Scientist: The target is a bacterial response regulator protein: MEKEKINLLIVDDEDQFLESIKKSLELRDFNVITANRGEKAVEAAKNNTIDIALVDLKMPGISGEETLKLLKQEHKWMEVVILTGHGAIDSAVECTKSGAYSYLQKPCELDQLLETLQDAYKKKVMNRKQIEEKKLNELLNISISSRPREILRKLREIDKDG

The starting minibinder is: SLQAAMRGFFARLDRKLIRYIAMHEAGEITDAQLDRMVKRAVREDVAKYMVQLDKNFKRLLRENGRDPN

Computed backbone of the complex, before any changes:
Amino acid sequence: MEKEKINLLIVDDEDQFLESIKKSLELRDFNVITANRGEKAVEAAKNNTIDIALVDLKMPGISGEETLKLLKQEHKWMEVVILTGHGAIDSAVECTKSGAYSYLQKPCELDQLLETLQDAYKKKVMNRKQIEEKKLNELLNISISSRPREILRKLREIDKDG
Amino acid sequence: SLQAAMRGFFARLDRKLIRYIAMHEAGEITDAQLDRMVKRAVREDVAKYMVQLDKNFKRLLRENGRDPN
Repeated sequence: MEKEKINLLIVDDEDQFLESIKKSLELRDFNVITANRGEKAVEAAKNNTIDIALVDLKMPGISGEETLKLLKQEHKWMEVVILTGHGAIDSAVECTKSGAYSYLQKPCELDQLLETLQDAYKKKVMNRKQIEEKKLNELLNISISSRPREILRKLREIDKDG
Repeated sequence: SLQAAMRGFFARLDRKLIRYIAMHEAGEITDAQLDRMVKRAVREDVAKYMVQLDKNFKRLLRENGRDPN
């Protein structure tokens, strides 16, 4: 079985930073997609499978806070890590109350970034396992007392409750 | 991905149940046979998939997580 790589979306308006960090993380077996605006990040998340997003707070166009909100609305199980510069710690803390996994302050060491991204991935995996087990148990419970056509109908409803 | 595996499981089970219902509609099996076949398929396929699900999650955590085991 081939190793499954973490699908990472990095959102930051500095193109040179995006290029550099993408190279570093791809060497460490991440699949990296970059977006230099929040709007592009939202679009990328619709068109790709993303496990973790790393989102800068200060960007032209929609802010990192708005980007976090939109990503979490459409992708409830995506974990979002906020990357913040000097003077934005209070905003980053508020983002964790609004559903971000955590925050990191620029500049940060690659090892610290990797640790945080891997911890966020662990949370995502554990949450998804919980959801999938709940769906399977619901299907078992329905099958005990329901007629065959009702079981099929409810199976399709459970599948949609992603 | 794990999401794709779950969708695949649901799709395969859906197709199996459709096939059994079609056999019943064609008069090939009785009401009682259809009921037993469907309940057996759900029970067995879910049990098998739960084992595979646990293995897949443990593998993902070992490869990409911080679980030392």

Colleague: The structures and binding outcomes here are all predictions, with no experimental measurements behind them.

Scientist: The binder's N-terminal S1 only grazes the target's E4. Should S1T be carried forward?

Colleague: It's optional; predicted binding seems unaffected. T1 finds no stable partner, so its extra methyl group probably adds little. The starting design remains the baseline.

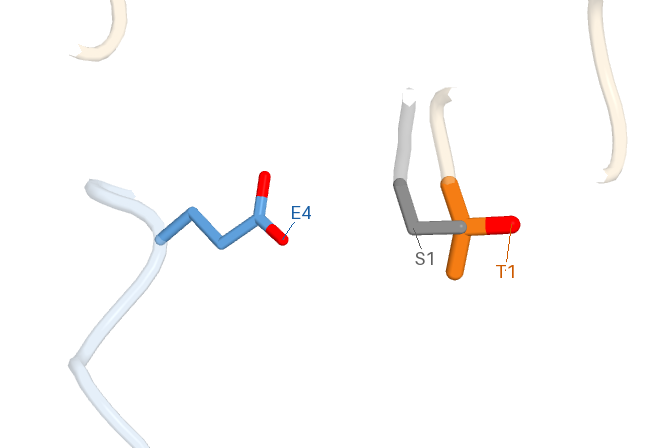
S1T near target E4, with the old side chain gray, the new one orange and target residues blue. The close-ups each come from a single predicted structure, whose polar contacts are dashed; the discussion ignores those that don't recur across predictions.

Scientist: In the binder's first helix, I21 rests against the target's R149 and L152. Is the I21L mutant worse than the baseline?

Colleague: No, it's predicted to be equivalent. L21 keeps R149 but loses L152, and binder Q3 leaves target R128. A similarly sized hydrophobic residue apparently serves as well. I21 stays.

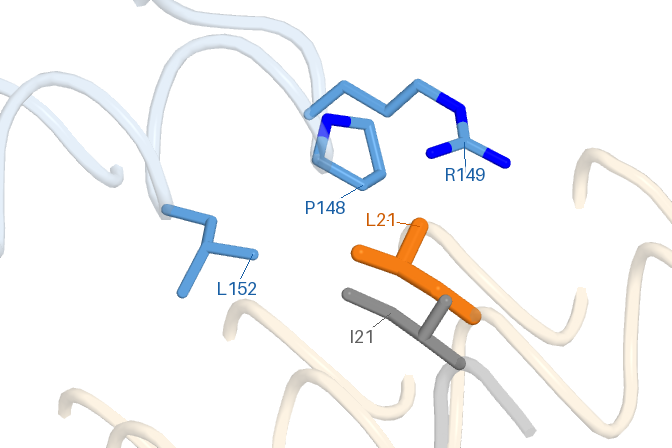
I21L beside target P148, R149 and L152.

Scientist: D35, in the binder's second helix, brushes the target's S146 and P148. Is D35Y an improvement?

Colleague: No; modelled binding is neither better nor worse. Y35 only skims those residues and target I144, while binder Q3 and K39 lose target R128 and S143, respectively. The ring seems to find nowhere to settle, and D35 stays.

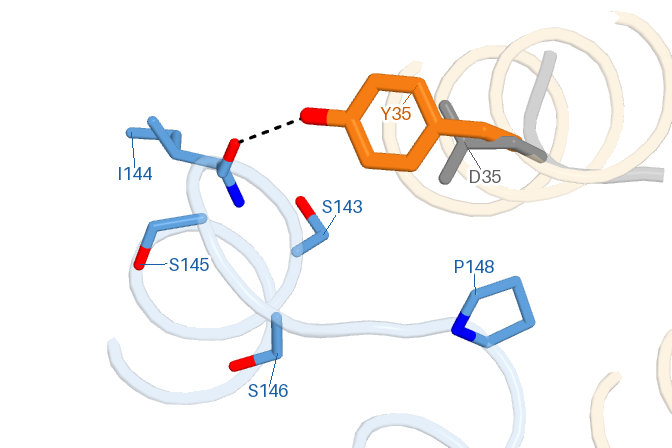
D35Y with target S143, I144, S145, S146 and P148.

Scientist: Further along that helix, V42 sits against the target's L139 and S143. Does V42I compromise binding?

Colleague: No, it matches the baseline in the prediction. I42 keeps both partners, and binder F9 now reaches L139 too. There appears to be room for the extra carbon but little reward, so V42 remains.

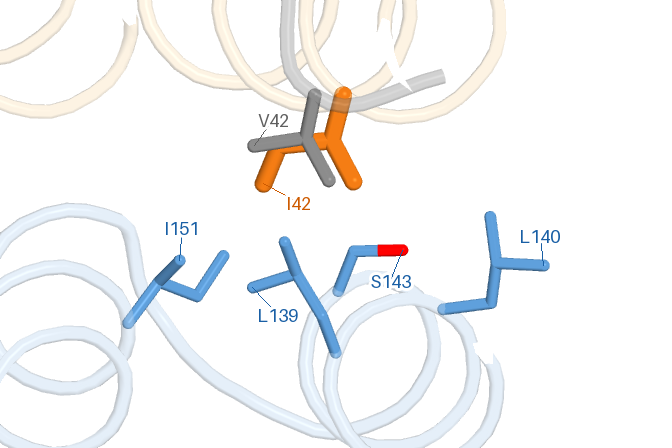
V42I among target L139, L140, S143 and I151.

Scientist: Consider Q3M, early in the first helix, where the glutamine leans on target R128. Does it raise, lower or preserve binding?

Colleague: It preserves predicted binding. M3 has only glancing contact with the target's R128, E132 and G162, which suggests that close packing here matters little. The baseline keeps Q3.

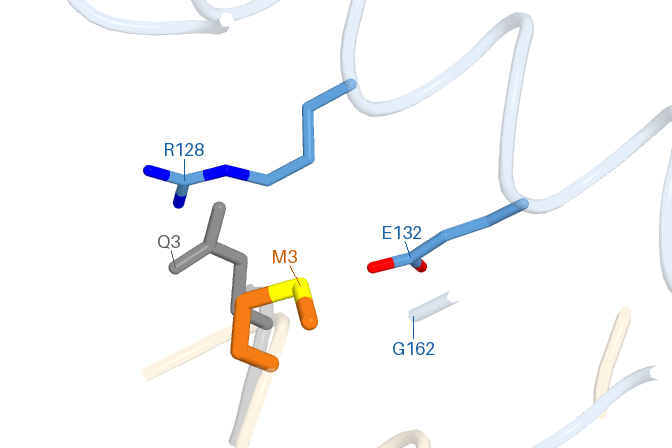
Q3M near target R128, E132 and G162.

Scientist: The binder's K39, in the second helix, lies against target S143. Should K39L go into the next round?

Colleague: It's optional; computed binding looks unchanged. L39 still meets S143, though binder Q3 slips off target R128. Leucine probably stands in for the lysine's hydrocarbon stem, with the charge contributing little. K39 stays.

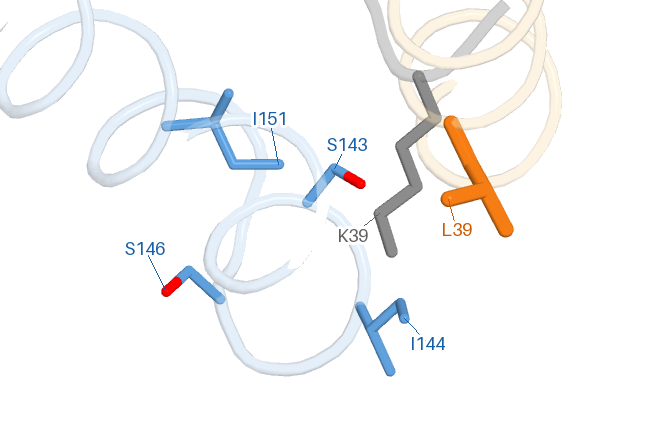
K39L with target S143, I144, S146 and I151.

Scientist: E25, in the binder's first helix, forms a salt bridge with target R149. Does the E25D mutant bind less well?

Colleague: No, it's expected to bind about equally. D25 makes the same bridge, so the shorter acid seems to have enough reach. With nothing gained, E25 remains.

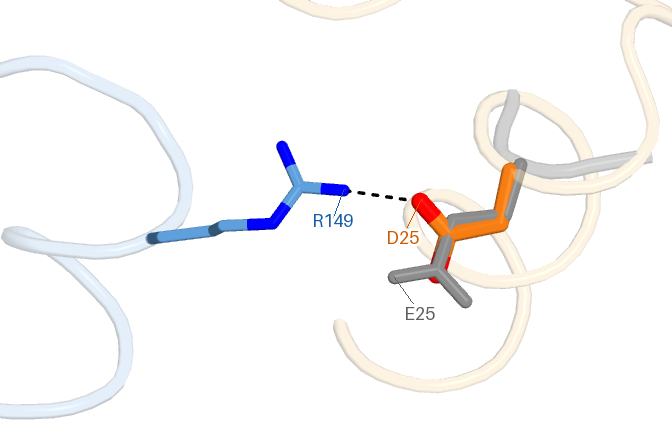
E25D beside target R149.

Scientist: M50, in the binder's second helix, contacts target L136. Does M50F improve binding?

Colleague: No; the prediction is neither better nor worse. F50 keeps L136 and adds target E133. An aromatic ring may earn little from lying against a charged side chain. The baseline keeps M50.

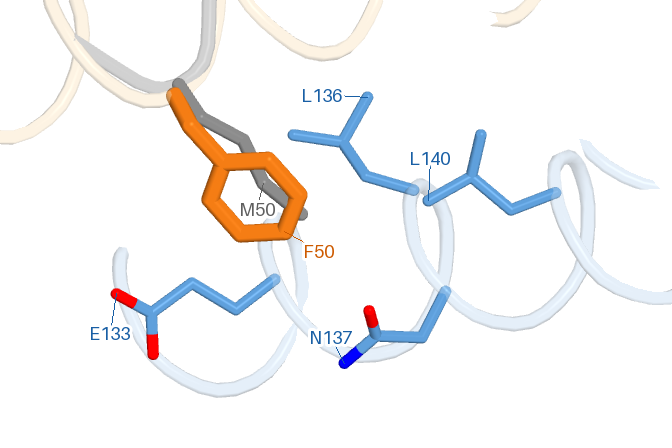
M50F among target E133, L136, N137 and L140.

Scientist: F10, in the binder's first helix, nestles against the target's L155, I158 and D159. Does F10L compromise binding?

Colleague: No, it's a predicted improvement, and this mutant becomes the baseline. L10 keeps the same partners. Elsewhere, binder S1 gains a backbone hydrogen bond to target E4, and binder L2 and D14 pick up target K129 and L155, respectively. The smaller leucine may suit this largely hydrophobic patch and let the helix seat better, though its own contacts don't explain the gain.

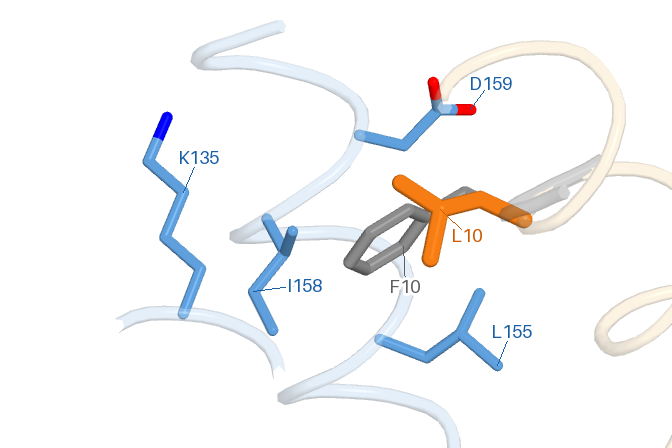
F10L with target K135, L155, I158 and D159.

Scientist: Consider P68K, in the binder's C-terminal loop, where proline has no lasting contact with the target. Does binding rise, fall or hold?

Colleague: It holds in the model. K68 merely brushes target Q118, so the position is probably too peripheral to matter much. P68 stays.

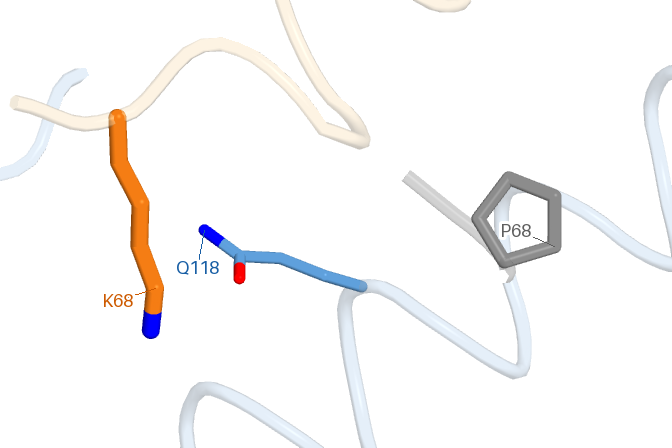
P68K near target Q118, with the old binder superimposed on the new pose.

Scientist: The binder's F9, in the first helix, rests on target L136. Is F9R worth taking forward?

Colleague: It's optional; predicted binding seems unaffected. R9 makes no stable contact, and binder L10 loses target D159, but binder L53 and L61 gain target E133 and V125, respectively. Those shifts may cancel, or other binder residues may cover L136 well enough. F9 remains.

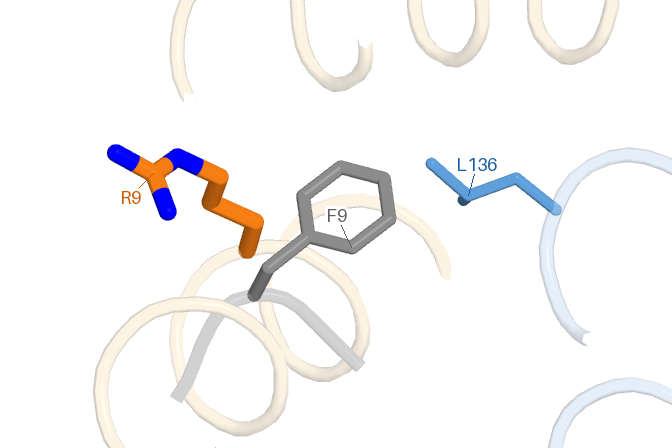
F9R near target L136.

Scientist: D14, in the same helix, touches target L155 and forms a salt bridge with target R156. Is the D14E mutant worse than the baseline?

Colleague: No, it's computed to be equivalent. E14 keeps both interactions and also lies along R156. Binder L17 and I21 gain target L155 and L152, respectively, while binder M50 loses target E133. Either acid appears to fit, and D14 stays.

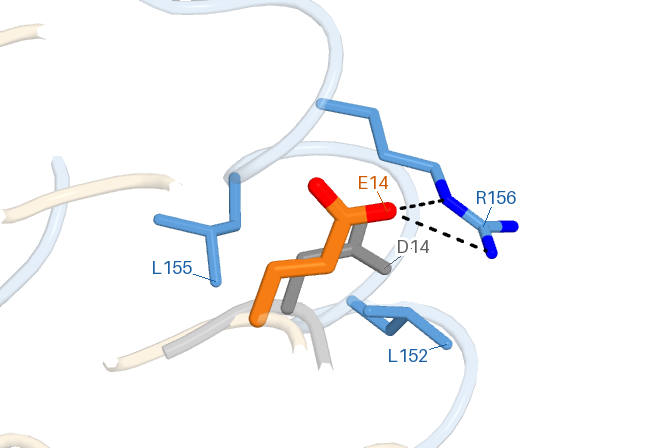
D14E beside target L152, L155 and R156.

Scientist: Near the end of the binder's second helix, E63 leans on target K3. Does E63Q represent an improvement?

Colleague: No; predicted binding is no stronger and no weaker. Q63 stays against K3, adds a backbone hydrogen bond to it, and bonds to the backbone of target E4. Such bonds may do little more than replace bonds to water. E63 is retained.

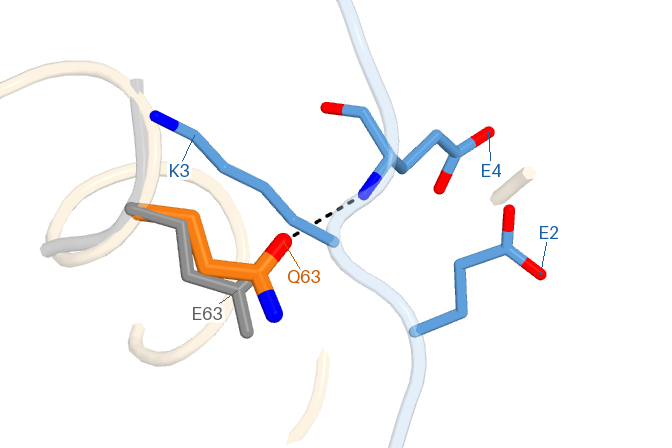
E63Q with target E2, K3 and E4.

Scientist: Early in the binder's second helix, L34 sits on target P148. Does L34I compromise binding?

Colleague: Yes, it's predicted to, so L34 stays. I34 still meets P148, but distant contacts shift. Binder S1 loses its hydrogen bond to target E4, and binder L2 and L53 leave target K129, while binder F57 and L61 gain target R128 and V125, respectively. Isoleucine branches closer to the backbone, which might nudge the helix into a less favorable position.

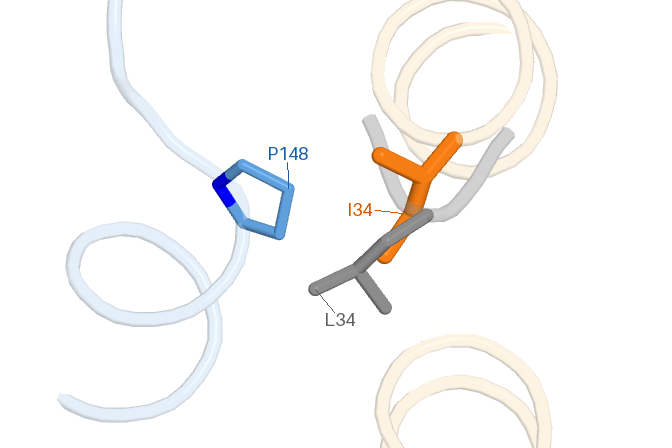
L34I beside target P148.

Scientist: Consider L60I, late in that helix, where the leucine contacts the target's E4 and V125. Does it raise, lower or preserve binding?

Colleague: It preserves modelled binding. I60 keeps V125 and trades E4 for target Y121, so this site seems to accommodate either shape. The baseline keeps L60.

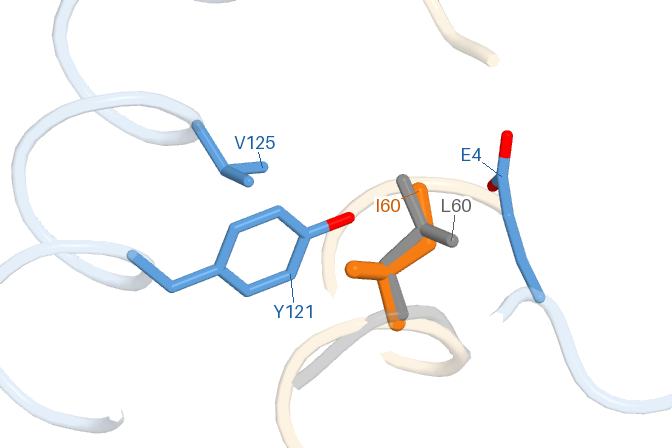
L60I among target E4, Y121 and V125.

Scientist: R66, in the binder's C-terminal loop, forms a salt bridge with target D119 in the starting design, but in the baseline it only grazes the target's E115, Q118, D119 and K122. Should R66I be carried forward?

Colleague: Yes; it seems to boost predicted binding, and F10L/R66I becomes the baseline. I66 settles against the target's Q118, Y121 and K122. Binder L61 gains target Y121 and V125, and binder N64 exchanges its Y121 contact for a backbone hydrogen bond to Q118, while binder M50 loses target E133. A compact hydrophobic residue probably fits the tyrosine ring and neighboring side-chain stems better than a flexible arginine does.

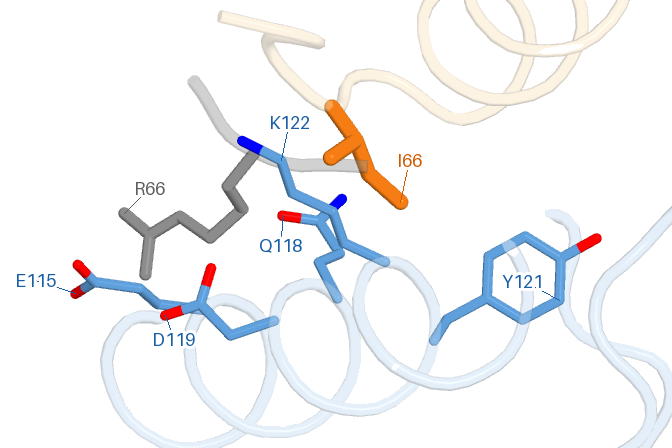
R66I with target E115, Q118, D119, Y121 and K122.

Scientist: I18, in the binder's first helix, touches target L152. Is the I18A mutant worse at binding?

Colleague: No, the prediction puts it level. A18 only skims the target's L152 and R156, and binder L10 loses target L155. However, binder I21 and D14 close in on L152 and R156, respectively, which may compensate. I18 stays.

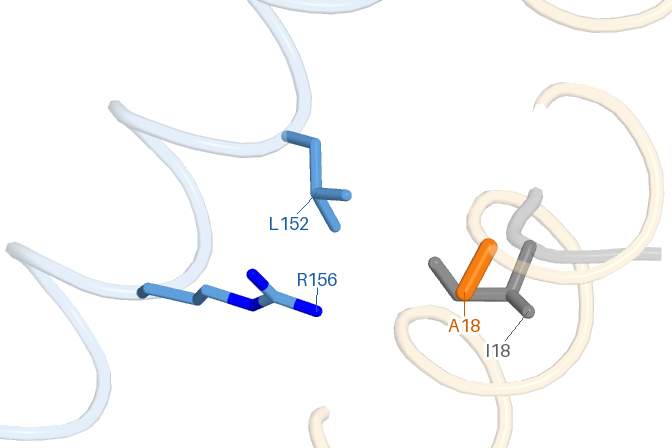
I18A near target L152 and R156.

Scientist: The binder's D14 still lies against target L155 and pairs with the charge of target R156. Is D14M an improvement?

Colleague: No; computed binding is neither better nor worse. M14 gives up the salt bridge and spreads across the target's L152, L155, R156 and D159, while binder L10 and L17 lose L155 and L152, respectively. The broader packing plausibly offsets those losses. D14 remains.

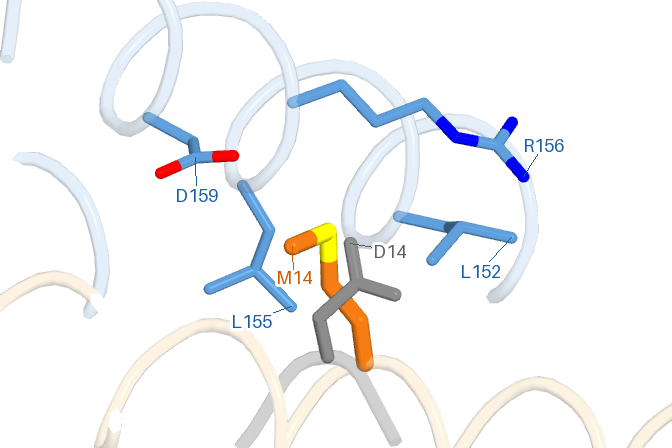
D14M among target L152, L155, R156 and D159.

Scientist: Which design comes out best overall?

Colleague: F10L/R66I, which is predicted to bind far better than the start, with a confidently modelled interface. Its sequence is: SLQAAMRGFLARLDRKLIRYIAMHEAGEITDAQLDRMVKRAVREDVAKYMVQLDKNFKRLLRENGIDPN

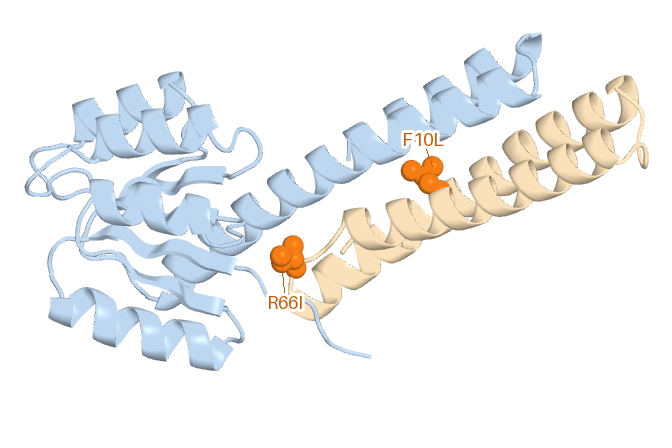
The final complex, with the target pale blue, the binder pale orange and the side chains changed by F10L/R66I as orange spheres.

Scientist: What does this target want from a binder?

Colleague: The predictions favor a long hydrophobic face laid against the target's helices. From the binder's first helix, L10, L13 and L17 cover the target's L152, L155 and I158. From the second, L34 and V38 meet target P148, while V42, V46, Y49 and M50 cover the stretch from target L136 to S143. Binder F57, L60, L61 and I66 extend that face over the region around target Y121 and V125.

The clearest preferences are for leucine over phenylalanine at binder position 10, and isoleucine over arginine at 66. Binder acids at 14, 25 and 54 pair with the target's R156, R149 and K129, respectively, although either acid serves at 14 and 25, and methionine does as well at 14.

The swap to avoid is L34I, even though the same exchange is tolerated at 60. Aromatic rings at binder positions 35 and 50 and extra hydrogen bonds at 63 bring no predicted gain, while 3, 9 and 18 can each give up their packing at no evident cost. The models seem to reward a side chain whose shape lets the surrounding interface settle more than one that simply adds contact.